User: What makes this binding site chemically awkward?

Expert: It mixes two demands. Oily side chains want to be covered by matching greasy groups, while acidic and basic residues around them want partners of opposite charge. A binder must serve both at once. The target is a PqqD family protein from Paenibacillus; the binder is a nanobody, and its three variable loops (CDRs) do the touching. Every structure and binding effect here is computed, not measured, so whether any design really binds is unknown.

User: Here are the sequences, each numbered sequentially along its chain.
Target: MKNKINKHLIVYEEDEEIILLNLVDNKFFALDFISSIFWKQINLEKENKEIVDYISKQFEVTKEQVQKDLEIFLRDLKKSGVIITE
Starting nanobody: QVQLVESGGGLVQAGDSLRLACAASGITDSIYNMGWFRQAPGKEREYIARIIALLGGTYYADSVKGRYTISRDNAKNTAYLQMNSLKPEDTANYYCAAADDVFRAVLESQYDYWGQGTQVTVSS

Predicted structure:
């Protein structure tokens, strides 16, 4: 899947949360601690398999659960305009 | 459309525990954020807890941290709120809410669906 992070996005980290501000429509979204970990892995330009392996090991959860959760998170990032597809 | 139905409220004494349930029905395949709010008599509705789909993450307002536990049974599309060490000031109408994304949601306006509420009364 070819996903690009919106280049008009301001990313701000406060404590263990991340705030995403989309400058095109002035909407913001907040990521809780767990969501911020998924976000940081996505920003490292890892393949989805690498992200799943890392989170599965770190949180001691099955790869199947992490894969499902990653798909949910990516869908929401696309809906919010944080990630765009070419 | 999604329908939320709370249950488990009632009259209890200070120090007791109570477990609330919120059953979601309808088109629930995109409900990734479920939370609880409460409204005490004469006050604004306040956020108290939420659970997200991602790894079952749970988050709490400071006013209930350590006393309340939120959980979810995904097979039943049901969220639970375990309330321990109840105090008279916990007396409120408790509302379940749900949203179809995983973003941090601590404000009423961030939730798309609401239950009718269940009353919890804690006598001294």
């Amino acid at each position: 899947m070819k996903n690009k992070i919106n280049k008009h996005l301001i990313v701000y980290e406060e404590d263990e949360e991340i705030i995403l501000l989309n400058l095109v429509d002035n909407k913001f979204f907040a990521l809780d601690f767990i969501s911020s970990i998924f976000w940081k892995q996505i920003n490292l330009e890892k393949e989805n398999k690498e992200i799943v392996d890392y989170i599965s090991k770190q949180f001691e959860v099955t790869k199947e659960q992490v894969q499902k959760d990653l798909e949910i998170f990516l869908r929401d990032l696309k809906k919010s305009g944080v990630i765009i597809t070419e | 459309q999604v329908q939320l139905v709370e249950s488990g409220g009632g009259l209890v004494q200070a120090g007791d525990s109570l477990r609330l349930a919120c059953a979601a029905s309808g088109i629930t395949d995109s409900i990734y954020n479920m939370g609880w709010f409460r409204q005490a008599p004469g006050k604004e509705r306040e956020y108290i807890a939420r659970i997200i789909a991602l790894l079952g993450g749970t988050y709490y307002a400071d006013s209930v941290k350590g006393r309340y536990t939120i959980s979810r049974d995904n097979a039943k599309n049901t969220a639970y709120l375990q309330m321990n060490s109840l105090k008279p000031e916990d007396t409120a109408n408790y509302y379940c809410a749900a949203a179809d994304d995983v973003f941090r949601a601590v404000l009423e306006s961030q939730y798309d669906y609401w239950g009718q509420g269940t009353q919890v009364t804690v006598s001294s």
In trial 1, the mutations are Val102Tyr, Phe103Val and Arg104His, all in CDR3. In the start, Val102 packs against the target's Phe73 and Asp76, Phe103 fills a pocket lined by Phe29, Leu31, Leu77 and Ser80, and Arg104 forms a salt bridge with Glu17. What is the predicted verdict?

Expert: Detrimental, by a large margin, so the start remains the incumbent. The model settles on no trustworthy pose, so new contacts can't be read. Valine's smaller, non-aromatic side chain probably fills the Phe103 pocket less well, but the three changes can't be separated.

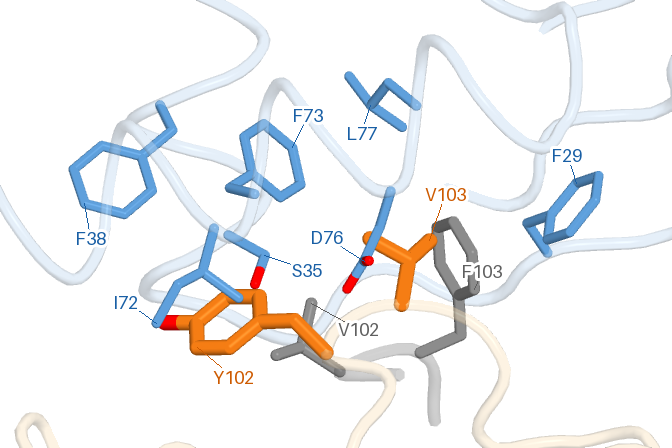
Close-up of Val102Tyr and Phe103Val, with target residues including Phe29, Phe73, Asp76 and Leu77; the old side chains are gray, the new ones orange and the target blue. Only one of the repeated predictions is pictured each time, with dashes for its possible hydrogen bonds; the description keeps to bonds found in a majority of the models.

User: Trial 2 combines Leu55Phe in CDR2 with Asp100Ser and Asp101Ser in CDR3. Leu55 sits on the target's Ile34, Phe38 and Phe59, and its backbone hydrogen-bonds to Asp69. Asp100's backbone bonds to Arg75, and Asp101 packs on Asp76. Would this be a gain or a loss for binding?

Expert: A loss, according to the prediction; the incumbent stands. Phe55 still covers Ile34, Phe38 and Phe59 and reaches Ile55 and Val61, but the backbone bond to Asp69 is gone. Ser100 holds no steady contact, and Ser101 only grazes Asp76. Binder Tyr32 also leaves Arg75 for Ser35. The extra oily contact apparently doesn't repay those losses, though no single mutation can be blamed.

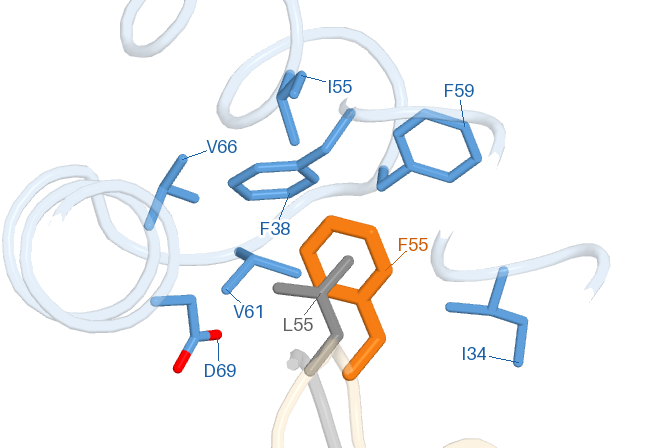
Close-up of Leu55Phe, with target residues including Ile34, Phe38, Phe59 and Asp69.

User: Trial 3 is Phe103His alone, in that same CDR3 pocket of Phe29, Leu31, Asp76, Leu77 and Ser80. How does it rank against the incumbent?

Expert: The incumbent is predicted to bind more strongly. His103 keeps only Phe29, and Tyr32 loses its contacts with Ile72 and Arg75. Histidine is smaller and more polar than phenylalanine, which likely suits this mostly oily pocket poorly.

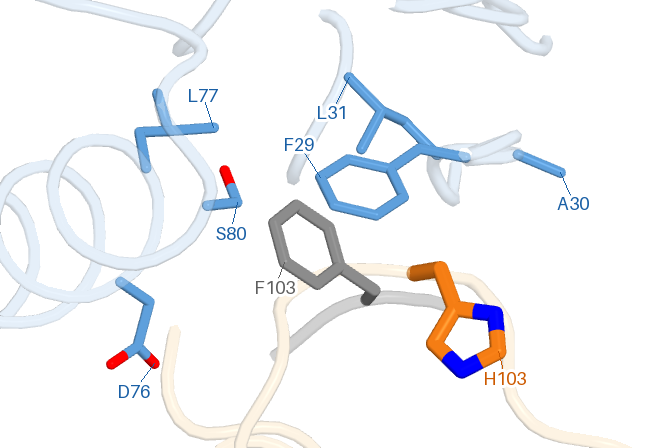
Close-up of Phe103His, with target residues including Phe29, Leu31, Leu77 and Ser80.

User: Trial 4 pairs two CDR2 mutations, Arg50Gln and Leu54Arg. Arg50 forms a salt bridge with the target's Asp32; Leu54 packs against Ser35, Phe38, Asp69 and Phe73. Which binds more tightly, the variant or the incumbent?

Expert: The incumbent, in the computed comparison. Gln50 finds no steady partner, and Arg54 lies close to the target's Lys68. An uncharged residue replaces one useful charge while a new positive charge sits near another, a plausible reason for the loss, with the two shares unresolved.

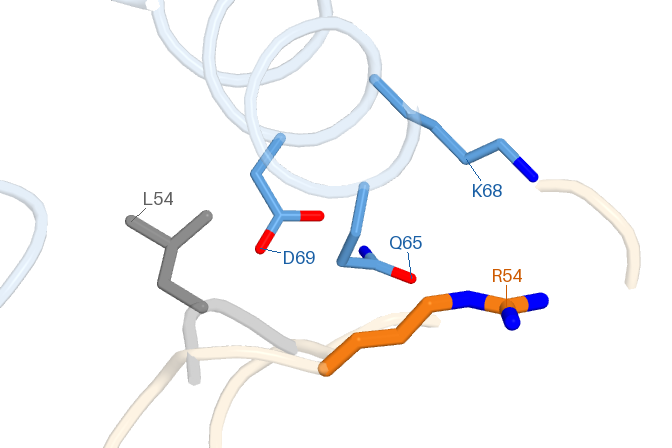
Close-up of Leu54Arg, with the old binder laid onto the new pose and the target's Gln65, Lys68 and Asp69 drawn.

User: Trial 5 is Arg104Lys. Arg104 packs on Glu17, Ala30 and Asp32, bridges to Glu17, and shares a backbone-to-backbone hydrogen bond with Ala30. Is this a neutral change as far as binding goes?

Expert: Yes, neutral by prediction, and the incumbent is kept. Lys104 reproduces every one of those contacts, although Leu54 loses Asp69 and Asp100 loses its backbone bond to Arg75. The likely reason is that lysine preserves the positive charge facing two acids.

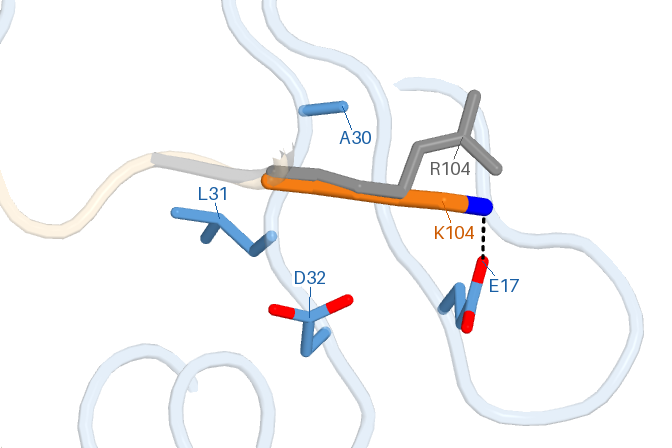
Close-up of Arg104Lys, with the target's Glu17, Ala30, Leu31 and Asp32.

User: Trial 6 is Tyr59Asp in CDR2. Tyr59 packs on the target's Asp32, and its side chain hydrogen-bonds to the backbone of Ile34. What verdict does the model give?

Expert: Detrimental, and heavily so; the incumbent stays. Asp59 has no steady contact, and CDR3 loosens too: the backbone bonds from Asp100 to Arg75 and from Val102 to Asp76 disappear. Aspartate is smaller, lacks the ring, and brings a negative charge towards Asp32, so repulsion probably contributes.

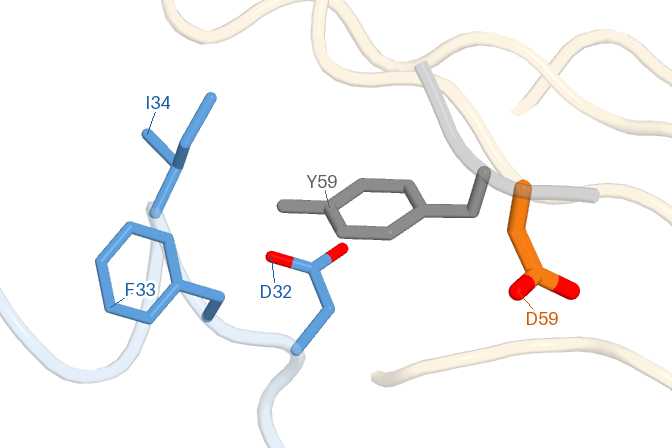
Close-up of Tyr59Asp, with the target's Asp32, Phe33 and Ile34.

User: Trial 7 joins Leu54Val to Arg104Ile. Leu54 covers Phe38 and Phe73, among others, and Arg104 holds Glu17. A gain or a loss?

Expert: A large predicted loss, leaving the incumbent in place. No reliable pose emerges, so the contacts are unknown. Isoleucine cannot form a salt bridge with Glu17, which may matter here, but valine's shorter side chain at 54 could also be at fault.

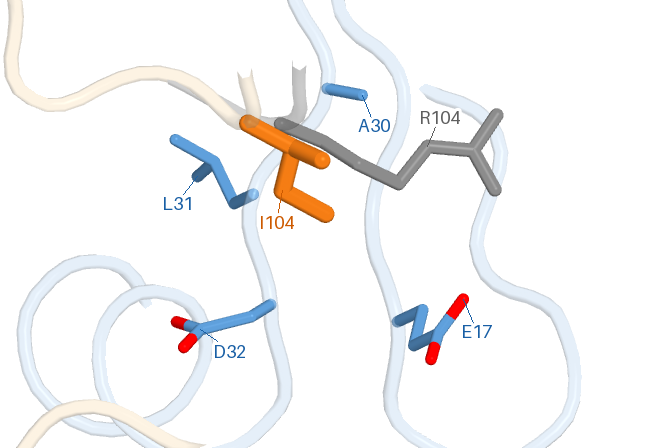
Close-up of Arg104Ile, with the target's Glu17, Ala30, Leu31 and Asp32.

User: Trial 8 brings Leu55Ile, Tyr59Trp and Asp100Glu together. Leu55 rests on Ile34, Phe38 and Phe59; Tyr59 bonds to Ile34's backbone; Asp100 contributes a backbone bond to Arg75. How does the trio rank?

Expert: The incumbent is expected to be much the stronger binder. Again the model can't place the variant convincingly. Tryptophan keeps an aromatic ring but is bulkier than tyrosine and lacks its hydroxyl, so it may not replace Tyr59's bond; the result doesn't isolate that effect.

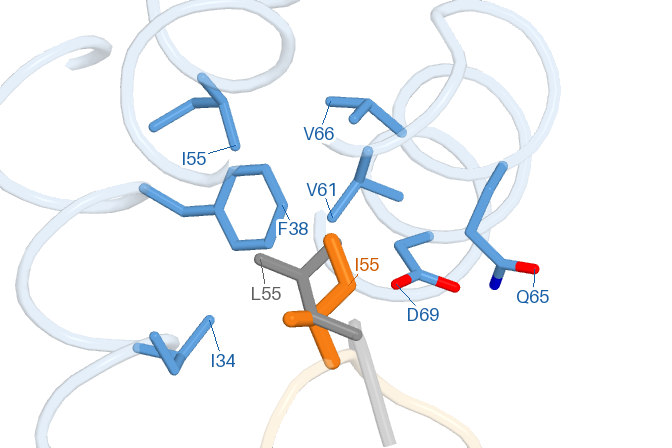
Close-up of Leu55Ile, with target residues including Ile34, Phe38, Val61 and Asp69.

User: Trial 9 has Leu55Asn, Asp101Glu and Arg104Leu. The old residues cover the oily Ile34–Phe38–Phe59 patch, pack on Asp76, and bridge to Glu17, respectively. Which is tighter, this variant or the incumbent?

Expert: The incumbent, by a wide modelled margin. The variant has no dependable pose from which to read contacts. One likely problem is polar asparagine facing an oily patch, but the other two mutations may share the blame.

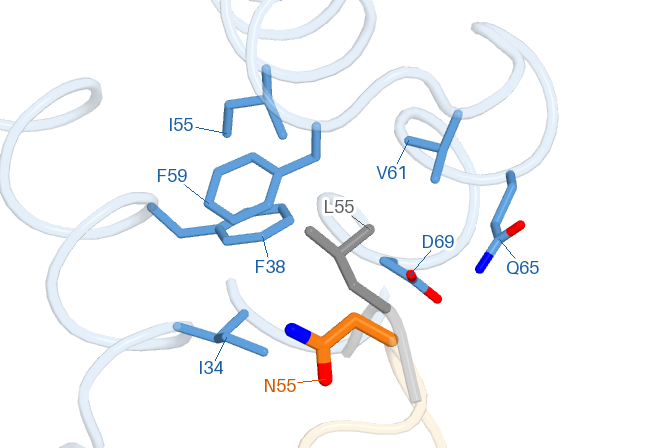
Close-up of Leu55Asn, laid onto the earlier design's pose, with target residues including Ile34, Phe38, Phe59 and Asp69.

User: Trial 10 combines Ala53Ser, Leu54Ile and Leu107Gly. Ala53 just brushes Asp69 and Ile72, Leu54 packs on Ser35, Phe38, Asp69 and Phe73, and Leu107 has no steady target contact. Is this neutral?

Expert: No, it's predicted to be strongly detrimental, and the incumbent survives. Ser53 grazes Asp69 alone, Ile54 keeps all its partners except Ser35, and Gly107 still touches nothing steadily. Yet Tyr59 loses both Asp32 and Ile34, and Tyr32 loses its bond to Arg75. Those losses fit the outcome, but which mutation causes them is unclear.

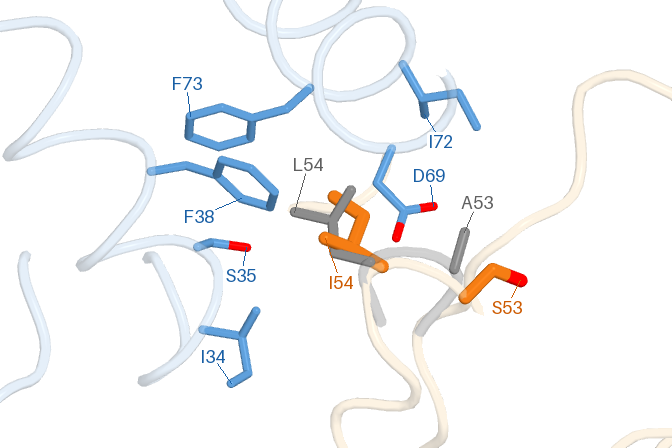
Close-up of Ala53Ser and Leu54Ile, with target residues including Phe38, Asp69, Ile72 and Phe73.

User: Trial 11 is Asp100Thr alone. Asp100 reaches Arg75 through its backbone, not its acidic side chain. What is the predicted verdict?

Expert: Beneficial, so the variant becomes the incumbent and Thr100 is carried forward. Thr100 itself only skims Asp76, and Tyr32 stops packing on Arg75, but Arg104 gains a salt bridge with Asp32. That extra charge pairing may help, though the contacts explain the gain only partly.

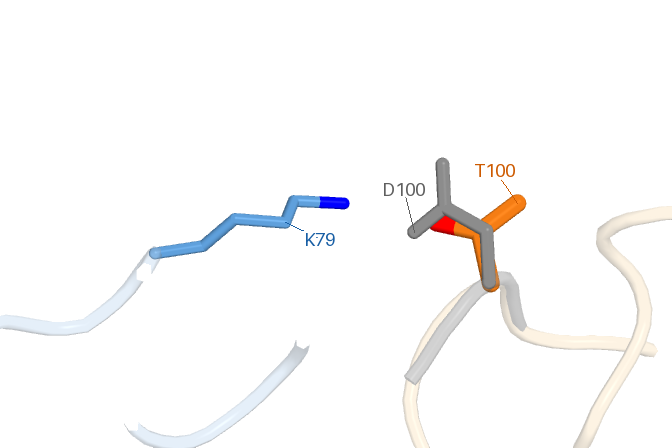
Close-up of Asp100Thr, with the target's Lys79 drawn.

User: Trial 12 adds Arg50Ser and Phe103Tyr to that design. Arg50 pairs with Asp32, and Phe103 occupies its usual pocket. A gain or a loss?

Expert: A loss, and a large one in the prediction; the Thr100 design remains the incumbent. Ser50 has no steady contact. Tyr103 keeps most of the pocket and adds a hydrogen bond to Ser80, but Arg104 loses its packing on Glu17 and its salt bridge with Asp32. Serine's missing positive charge is a probable factor, not an isolated one.

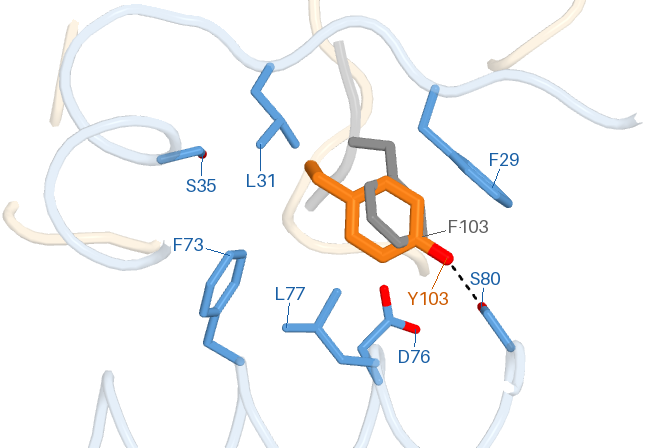
Close-up of Phe103Tyr, with target residues including Phe29, Leu31, Asp76 and Ser80.

User: Trial 13 tries Leu55Ile, Tyr59Asn and Phe103Ile. These replace the cover over Ile34, Phe38 and Phe59, the bond to Ile34's backbone, and the aromatic ring in the Phe29–Leu77 pocket. How does it rank?

Expert: The incumbent is predicted to bind far more strongly. No credible pose is available. Two aromatic rings vanish together, which plausibly costs packing, but the effect of each mutation stays hidden.

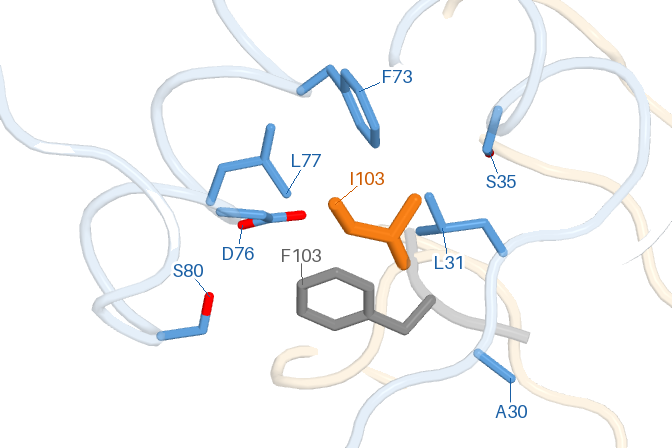
Close-up of Phe103Ile, laid onto the earlier design's pose, with target residues including Leu31, Phe73, Leu77 and Ser80.

User: Trial 14 combines Tyr32Glu in CDR1 with Ile52Thr and Ala53Ser in CDR2. Tyr32 packs on Ile72 and hydrogen-bonds to Arg75; Ile52 grazes Ser35, and Ala53 grazes Asp69 and Ile72. Which binds more tightly?

Expert: The variant, according to the model, so all three mutations join the incumbent. Glu32 still packs on Ile72 and now forms a salt bridge with Arg75. Thr52 brushes Asp32, Ser53 touches what alanine did, and Leu54 gives up Phe38. Opposite charges meeting at Arg75 offer a likely reason, though the trio was never split.

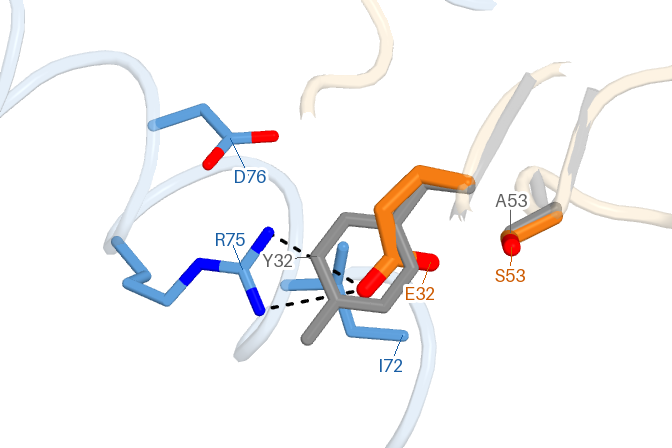
Close-up of Tyr32Glu and Ala53Ser, with the target's Ile72, Arg75 and Asp76.

User: Trial 15 tests Leu55Phe by itself on this new background, where Leu55 still covers Ile34, Phe38 and Phe59 and keeps its backbone bond to Asp69. Is it neutral?

Expert: No, it's predicted to be detrimental, and Leu55 stays. Phe55 keeps the Asp69 bond and spreads over Ile55, Gln65 and Val66, but gives up Phe59. Elsewhere, Tyr59 loses its bond to Ile34's backbone and Arg104 its packing on Glu17. The larger ring probably disturbs neighbouring contacts.

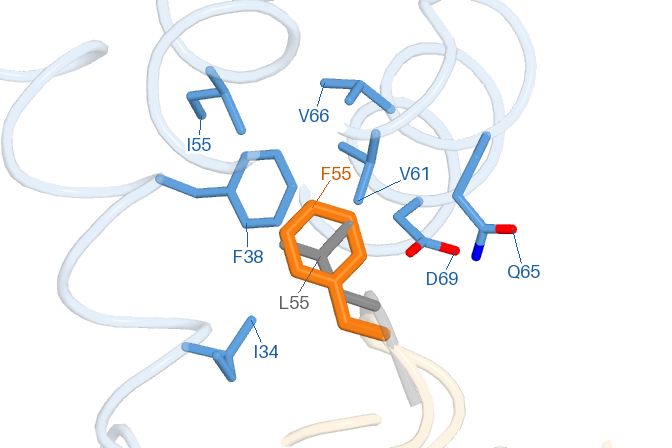
Close-up of Leu55Phe, with target residues including Ile34, Phe38, Val66 and Asp69.

User: Trial 16 is Asp101Ser alone. Asp101 packs on the target's Asp76. What is the verdict?

Expert: Neutral, as computed, so the incumbent keeps Asp101. Ser101 merely grazes Asp76. Asp101 was packing against another acid, so losing that contact probably costs little.

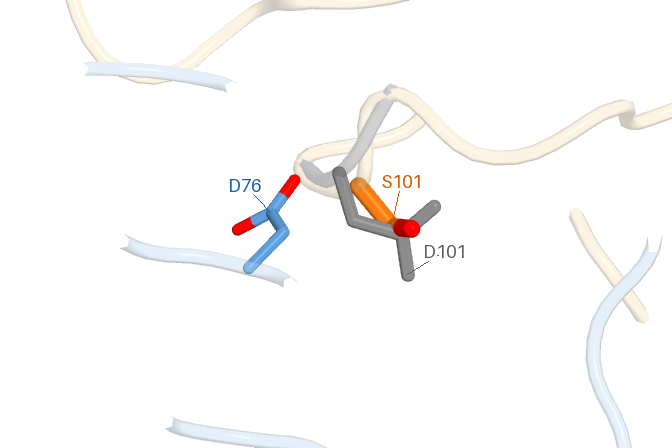
Close-up of Asp101Ser, with the target's Asp76.

User: Trial 17 makes Asn33Gln in CDR1 and Gly56Ser in CDR2. Neither old residue has a steady target contact. Would the pair be a gain or a loss?

Expert: A gain, by prediction, and both mutations are carried forward. Gln33 and Ser56 still don't touch the target steadily; the listed change is that Glu32 now packs on Arg75 as well. The contacts don't really explain the improvement, and the pair can't be separated.

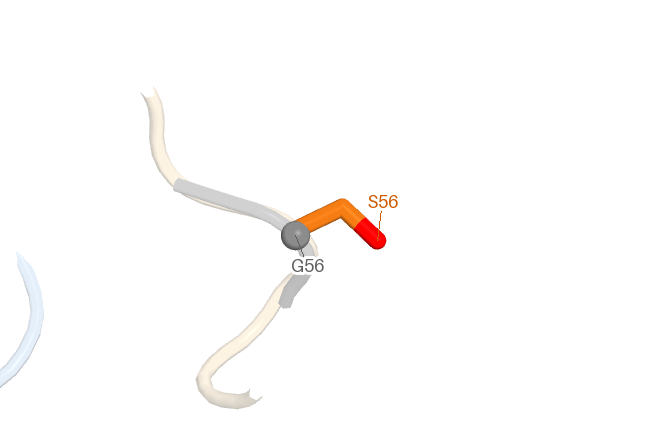
Close-up of Gly56Ser, with no target residue close enough to be drawn.

User: So which design is best overall?

Expert: The one from trial 17, carrying Glu32, Gln33, Thr52, Ser53, Ser56 and Thr100. It is predicted to bind far better than the start.
Final nanobody: QVQLVESGGGLVQAGDSLRLACAASGITDSIEQMGWFRQAPGKEREYIARITSLLSGTYYADSVKGRYTISRDNAKNTAYLQMNSLKPEDTANYYCAAATDVFRAVLESQYDYWGQGTQVTVSS

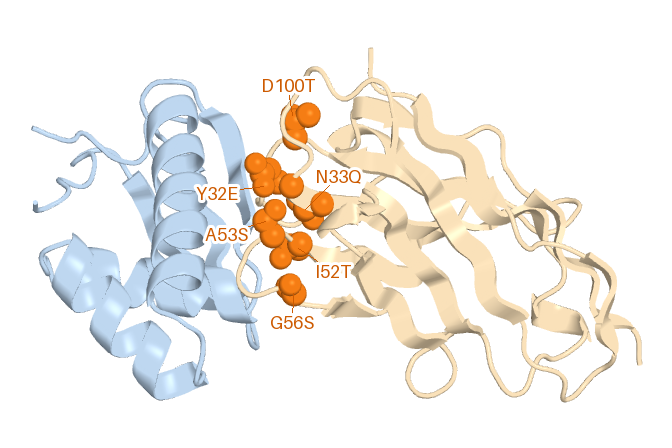
The whole final complex, with the target pale blue, the binder pale orange and the side chains that differ from the start shown as orange spheres.

User: What, then, does this target want from a binder?

Expert: The predictions favor leucine at 55, over Ile34, Phe38 and Phe59: phenylalanine alone is worse, and isoleucine and asparagine fail only in combinations. Leucine at 54 also looks best, though its replacements were never tested alone. Position 103 wants phenylalanine's oily ring; histidine alone is worse, while tyrosine, valine and isoleucine appear only in losing groups.

Position 104 wants a positive charge near Glu17 and Asp32, and lysine matches arginine. Arg50 probably helps by pairing with Asp32. Tyrosine at 59 is worth keeping, and aspartate there is best avoided. An acid at 32 suits Arg75, with the doubt that it arrived in company. Threonine is favored at 100, while 101 tolerates serine. In short, the model favors snug oily cover in the middle, opposite charges around it, and caution about bulk or polarity where leucine and phenylalanine already fit.